The target is a DUF488 domain-containing protein from Mesorhizobium: MKIVTSSFFTKLPVEFAPISIARWAPQRFQGPTLRELTPGEWFRSIDVDEYRRRYLEQLDMLDPRETVRRIQDLAAGRAAALLCWERPRDGNFCHRGYVSAWLRDELGIDIYELGLDGCGHHHPKLPEAHRPGPTQPTLL

The starting binder is an antibody Fv: VH: EVQLVESGGGLVQPGGSLRLSCAASGFTFSSYDMNWVRQAPGKGLEWVSWINSDGSNTYYADSVKGRFTISRDNAKNSLSLQMNSLRDEDTAVYYCARDVKLGVLNIMGVWGQGTTVTVSS VL: DIQMTQSPSSVSASVGDRVTITCRASQGIYYALAWYQQKPGKAPKFLIYAAEDLVSGVPSRFSGSGSGTDFTLTISSLQPEDFATYYCLQLFTNLDTFGGGTKVEIK

This is the structural model for those sequences.
Amino acid sequence: MKIVTSSFFTKLPVEFAPISIARWAPQRFQGPTLRELTPGEWFRSIDVDEYRRRYLEQLDMLDPRETVRRIQDLAAGRAAALLCWERPRDGNFCHRGYVSAWLRDELGIDIYELGLDGCGHHHPKLPEAHRPGPTQPTLL
Amino acid sequence: EVQLVESGGGLVQPGGSLRLSCAASGFTFSSYDMNWVRQAPGKGLEWVSWINSDGSNTYYADSVKGRFTISRDNAKNSLSLQMNSLRDEDTAVYYCARDVKLGVLNIMGVWGQGTTVTVSS
Amino acid sequence: DIQMTQSPSSVSASVGDRVTITCRASQGIYYALAWYQQKPGKAPKFLIYAAEDLVSGVPSRFSGSGSGTDFTLTISSLQPEDFATYYCLQLFTNLDTFGGGTKVEIK
Repeated sequence: MKIVTSSFFTKLPVEFAPISIARWAPQRFQGPTLRELTPGEWFRSIDVDEYRRRYLEQLDMLDPRETVRRIQDLAAGRAAALLCWERPRDGNFCHRGYVSAWLRDELGIDIYELGLDGCGHHHPKLPEAHRPGPTQPTLL
Repeated sequence: EVQLVESGGGLVQPGGSLRLSCAASGFTFSSYDMNWVRQAPGKGLEWVSWINSDGSNTYYADSVKGRFTISRDNAKNSLSLQMNSLRDEDTAVYYCARDVKLGVLNIMGVWGQGTTVTVSS
Repeated sequence: DIQMTQSPSSVSASVGDRVTITCRASQGIYYALAWYQQKPGKAPKFLIYAAEDLVSGVPSRFSGSGSGTDFTLTISSLQPEDFATYYCLQLFTNLDTFGGGTKVEIK
């Protein structure tokens, strides 16, 4: 049961089922949308800190085990890719980073951005200000 | 070789009807979404309509909604556009276009040569 | 509805020139933009998708850039076969919208 995050604009290997978590999918997108992971109505014109607060409140109202079960059902036996608009390397944050951190915290699941390193609280689509710093080297 | 061949264009009076066809070959027609795009003389491209691979979903430009009907027959590898209540501004070359699949994106990538529709009093 | 505004409407250039064409969306569309080339009497040819990704077989002198509302197509060194009209297409909504086109002509 493999779950990754990616963008609508990243080439997706055929073994991954595309699942949108965006409020709107690109034109003619044929995959399902997991609505409980889409941002709420507040997503526009909100600074990064307020966005984080509201999205984490939204996630707090969800059952993480049920959410993973929904992802598995939508994937229909394939690995799952949770998709938004932001490209992996464009410097913009995306709520898919918060999903990765949330499921790491709640269930110990490692959800990477497809083709990149970092998962959970080190997911590359978390805002830089909201990621922990690199591990400090041991003083020897 | 992937081919799309439009037919059915011609001269028609305002208020008249015309049915365009697009014959597809060289690919599995039932696996691809299809479009109609038109271009008035000396003007730019205008998307007209789209239909998904099994024909269960369609979209139309506001300029043609209610007058044009896109359809497909996957057994005959054929796309159609029924055009009713034609107006002078519908005069154009009409292209059949197939989407290509680029990951999860479906984008017009293969085009026919077009068929000309002239709506004239 | 999303409006796509191309500029300039035409440009005169010589072989070897760098040509830049712009496309502006009436609202943010992220990277959901394609570019097409059309020669007179011919069907359009697909060049670029996702604002910056070249379609297979398109020469590397073509490049795309931009995100949000402002996008550019650049031809780094214009060749004789590049004299054509170029169209952008927004891919954000289910109602496709082309820009008005930019004609690249021989100076």

Binder residues carry H: for the heavy chain or L: for the light chain, and target residues have no prefix. Numbering runs sequentially along each chain. All structures and binding effects described here are computed, and however reasonable they look, none has been measured.

The site consists mostly of loops. In the starting model, H:V104 and H:L105 of CDR-H3 cover a hydrophobic patch formed by F8, F9, P18, P26, F29 and L83. CDR-L3 hydrogen bonds to Q27, while R28 lies against H:W50 and forms salt bridges with H:D99 and L:D96. The light chain also covers W85, and the acidic L:E52 and L:D53 of CDR-L2 pair with R87. Each step is compared with the working design, meaning the best one found so far.

Step 1, H:N106L in CDR-H3, is disfavored by the calculation. The asparagine lightly brushes Q27, R28 and Q30, whereas leucine only grazes R28. These neighbors are all polar, so an aliphatic side chain probably has little to offer them. The starting design stays.

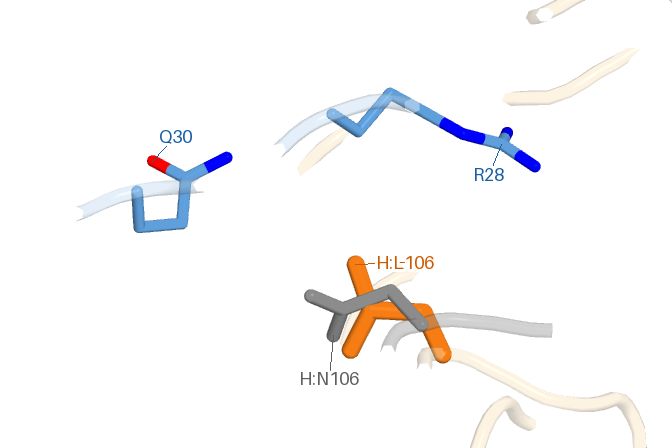
H:N106L near R28 and Q30, with the old side chain in gray, the new one in orange and target residues in blue. Dashes in these pictures mark polar contacts in a single prediction; the description keeps to bonds found in a majority of the models.

Step 2 combines L:Y31K + L:L91T, and the calculation disfavors the pair. In CDR-L1, the tyrosine rests against F9, R87 and D90 and hydrogen bonds to D90, but lysine keeps only the F9 contact. In CDR-L3, threonine gives up the leucine's packing and backbone hydrogen bond with Q27, and L:T93 loses its bond to Q27 too. Either set of losses could explain the result, and neither substitution is kept.

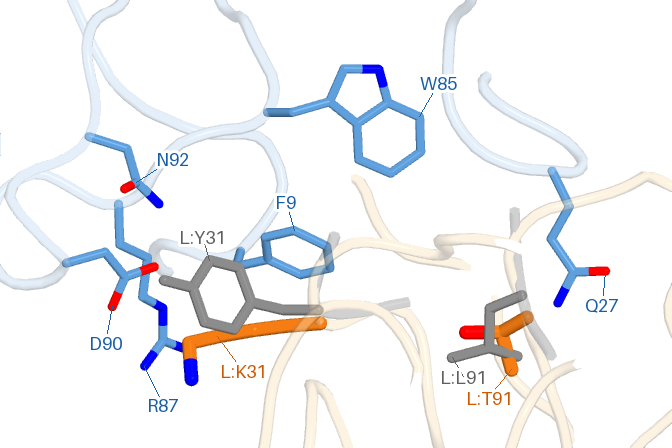
L:Y31K + L:L91T, shown with F9, Q27, W85, R87 and D90.

Step 3 introduces H:I107Y, which is favored and enters the working design. The isoleucine in CDR-H3 has no consistent contact with the target, and tyrosine only just reaches F9. More happens around it: H:V104 gains a backbone hydrogen bond with F8, L:Y30 meets F9, and the backbone of L:N94 bonds to R28. Meanwhile the H:D99 salt bridge and the bond from L:T93 to Q27 disappear. The benefit may be indirect, with the larger ring changing how neighboring loops settle.

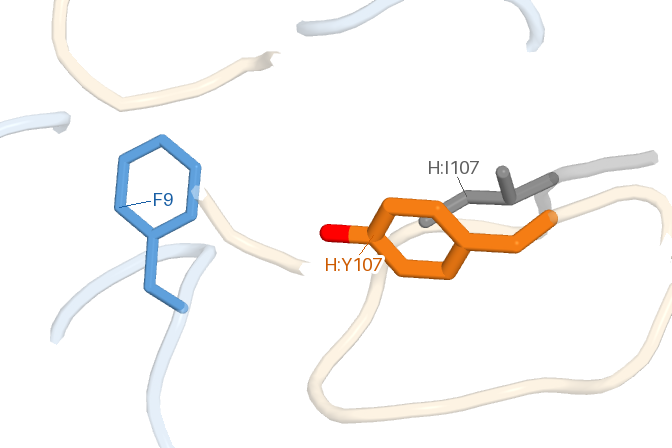
H:I107Y beside F9 of the target.

In step 4, H:G103M is disfavored. This CDR-H3 glycine skims the target from F8 to K11, and methionine makes fuller contact with F9, T10 and K11. Some contacts appear elsewhere, including the H:D99 salt bridge, but H:V104 loses its backbone bond with F8, H:W50 its packing with R28, and L:L91 its packing with Q27. Making room for a side chain seems to displace more useful interactions, and glycine stays.

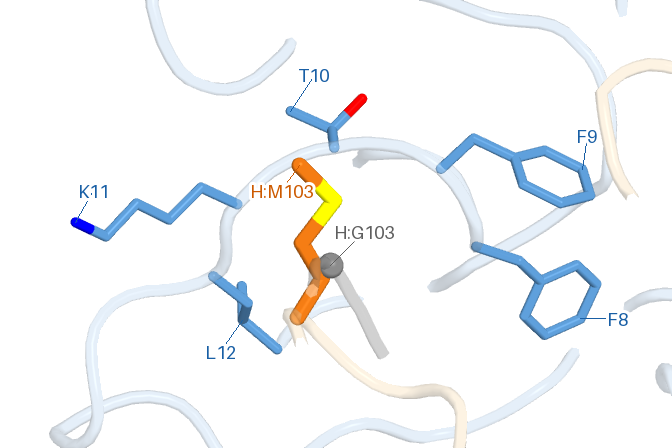
H:G103M along the target segment from F8 to L12.

Step 5 tries H:N106H, and the calculation favors it. Where asparagine now only brushes Q27, histidine lies against R28 and hydrogen bonds to Q27 through its backbone. A flat, polar imidazole plausibly suits the arginine better than the leucine of step 1 does. The working design now carries H:N106H + H:I107Y.

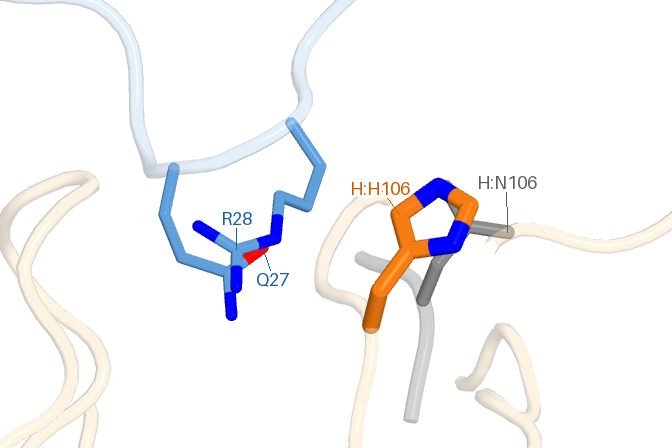
H:N106H with Q27 and R28.

Step 6, H:V104F, is neither favored nor disfavored. Phenylalanine preserves the valine's backbone bond with F8 and its contacts with F8 and F29, and extends to L12, P18 and L83. However, L:N94 loses its hydrogen bonds with R28. Wider hydrophobic coverage may be offset by that polar loss, and the working design retains valine.

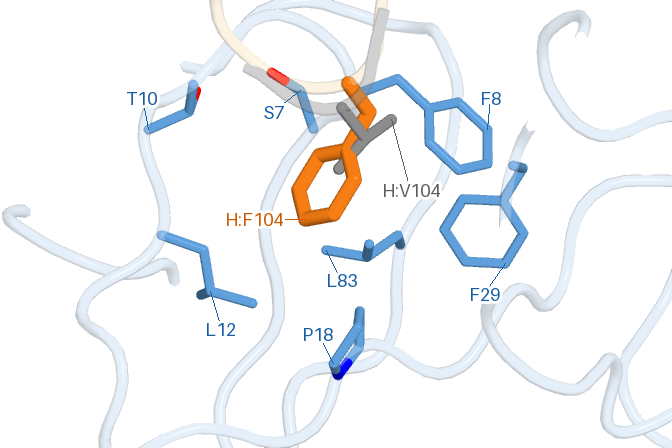
H:V104F among F8, L12, P18, F29 and L83.

Step 7 makes H:L105Q + L:D96Y, a combination the calculation strongly disfavors. Glutamine stays against F9 and P26 but loses the leucine's contact with F8, and it brings an amide into a nonpolar patch. In CDR-L3, tyrosine touches R28 and hydrogen bonds to it, but cannot reproduce the aspartate's salt bridge. H:V104 gains P18 and L83 while losing its backbone bond, and H:H106 lets go of Q27 and R28. Both substitutions are plausible causes, and both are discarded.

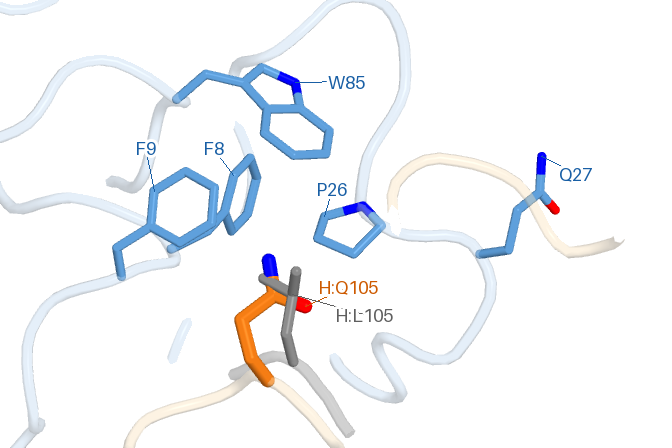
H:L105Q near F8, F9 and P26.

With H:H106T, step 8 is disfavored, so histidine remains. Threonine hardly reaches R28 and lacks the backbone bond to Q27. The bond between H:V104 and F8 also goes, as does packing by H:W50 and L:L91. New polar contacts from H:D33 to Q30, and from H:N35 and H:D99 to R28, apparently fail to compensate. Together with steps 1 and 5, this suggests that the ring's shape matters as well as its polarity.

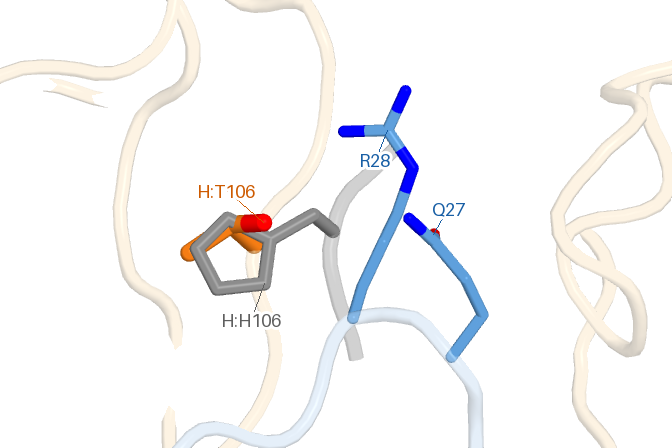
H:H106T with Q27 and R28.

In step 9, L:D53Q is strongly disfavored and is dropped. The aspartate forms a salt bridge with R87, whereas neutral glutamine makes only glancing contact. No other contact changes, which points to the lost charge pair as the cause. The neighboring acid, L:E52, does not appear to be enough by itself.

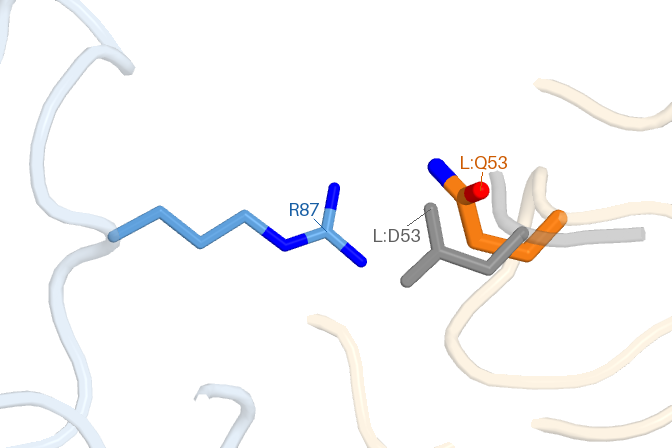
L:D53Q beside R87.

Step 10 pairs H:W50E + H:G103N, and the result is disfavored. In CDR-H2, glutamate replaces the tryptophan's packing against R28 with a salt bridge and adds a hydrogen bond to Q27. Asparagine, unlike the glycine, bonds to the backbone of F9 and K11 and presses against T10 and K11. These gains look attractive, yet the backbone bonds from H:V104 to F8 and from H:H106 to Q27 are lost. The pattern resembles step 4, although the two substitutions cannot be judged separately. Neither is carried forward.

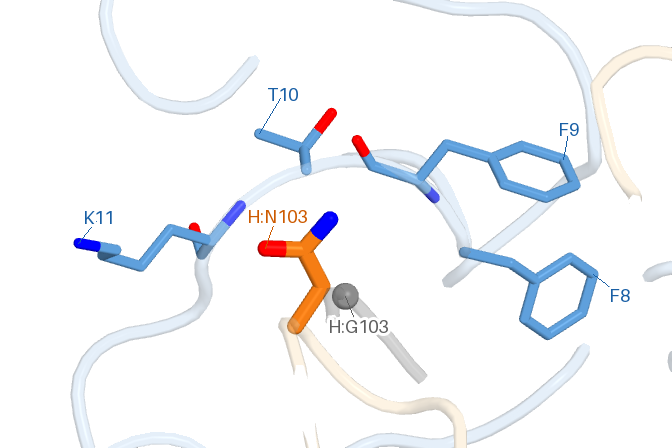
H:G103N alongside F8, F9, T10 and K11.

Step 11 is H:L105G, which the calculation strongly disfavors. Leucine nestles against F8, F9 and P26, while the glycine cannot be placed reliably in the model, so its contacts are unknown. Removing the side chain probably uncovers hydrophobic surface and makes the loop more flexible. Leucine is retained.

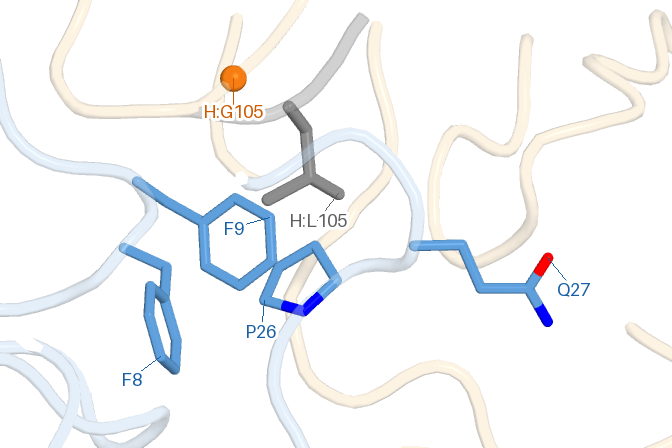
H:L105G with F8, F9, P26 and Q27.

Step 12 combines H:V104L + L:Y31E; the pair is favored, and both join the working design. Leucine keeps the packing and backbone bond with F8 but loses the valine's contact with F29. Glutamate keeps F9, gives up the tyrosine's interactions with R87 and D90, and puts its negative charge close to that of D90. These local changes do not explain the improvement. It may come from shifts elsewhere, as L:A32 settles against W85, L:E52 against R87 and L:F92 against W24, while L:Y30 and L:A32 leave F9. Neither substitution can be credited alone.

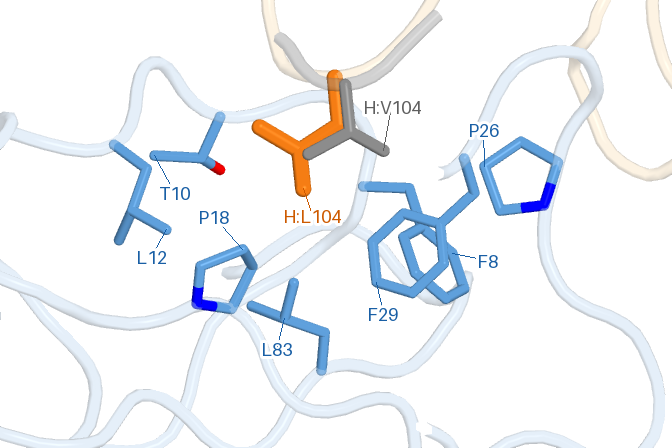
H:V104L shown with F8, P18, F29 and L83.

For step 13, H:Y59W + L:F92P, the calculation disfavors the change. In CDR-H2, tryptophan lies against Q27 and R28, where tyrosine only grazes R28. In CDR-L3, proline preserves the backbone bond with Q27 but loses the phenylalanine's contacts with W24 and W85. Other contacts around Q27 rearrange, and H:H106 loses its bond there. The missing aromatic packing is a plausible cost, though the pairing leaves that unproven. The working design is unchanged.

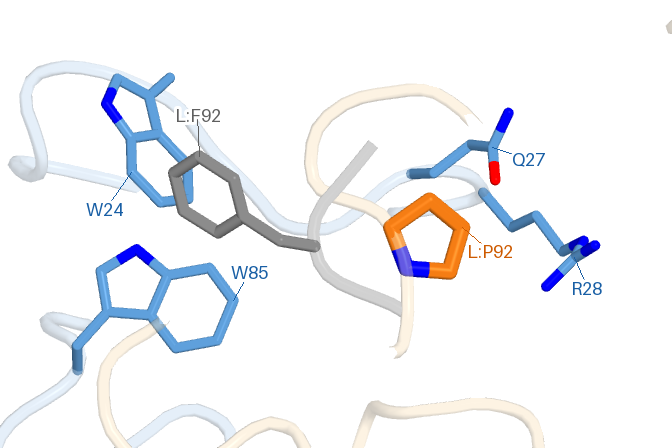
L:F92P with W24, Q27, R28 and W85.

Step 14, H:G103I, is strongly disfavored and is set aside. Isoleucine turns the glycine's light touch into packing against F9 and K11. Despite some gains elsewhere, the backbone bonds of H:L104 and H:H106 break, and L:F92 leaves W24. As with methionine and asparagine, added bulk seems to disturb the seating of CDR-H3, and branching close to the backbone may be especially hard to accommodate.

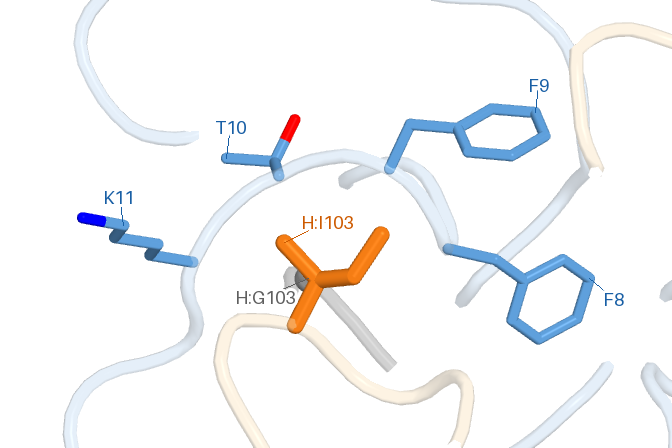
H:G103I next to F8, F9, T10 and K11.

The best design overall is the one from step 12, carrying H:V104L + H:N106H + H:I107Y + L:Y31E. The calculation strongly favors it over the start, and its interface is predicted with confidence.

Its sequence is: VH: EVQLVESGGGLVQPGGSLRLSCAASGFTFSSYDMNWVRQAPGKGLEWVSWINSDGSNTYYADSVKGRFTISRDNAKNSLSLQMNSLRDEDTAVYYCARDVKLGLLHYMGVWGQGTTVTVSS VL: DIQMTQSPSSVSASVGDRVTITCRASQGIYEALAWYQQKPGKAPKFLIYAAEDLVSGVPSRFSGSGSGTDFTLTISSLQPEDFATYYCLQLFTNLDTFGGGTKVEIK

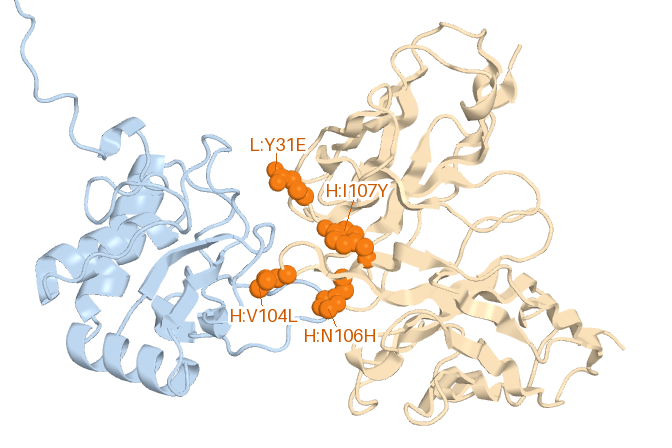
The final complex, with the target in pale blue, the binder in pale orange and the side chains that differ from the start as orange spheres.

Against this target, the predictions favor a CDR-H3 with glycine at H:103 and a hydrophobic residue at H:104 whose backbone can bond to F8. Valine and phenylalanine fare about equally there, and leucine is favored in combination with glutamate at L:31. They also favor leucine at H:105 to cover F8, F9 and P26, histidine at H:106 against Q27 and R28, and tyrosine at H:107, apparently as indirect support.

Around that loop, the favored models pair acids with the target's arginines and place aromatic rings against its flat side chains. The clearest case is L:D53, which joins L:E52 at R87. Support for L:D96 and H:W50 at R28, L:L91 at Q27, and L:F92 at W24 and W85 comes only from paired substitutions. The predictions argue against adding bulk at H:103, stripping the side chain from H:105, putting leucine or threonine at H:106, or neutralizing L:53. Extra contacts bring no predicted gain in binding when they come at the expense of the backbone hydrogen bonds from CDR-H3 to F8 and Q27.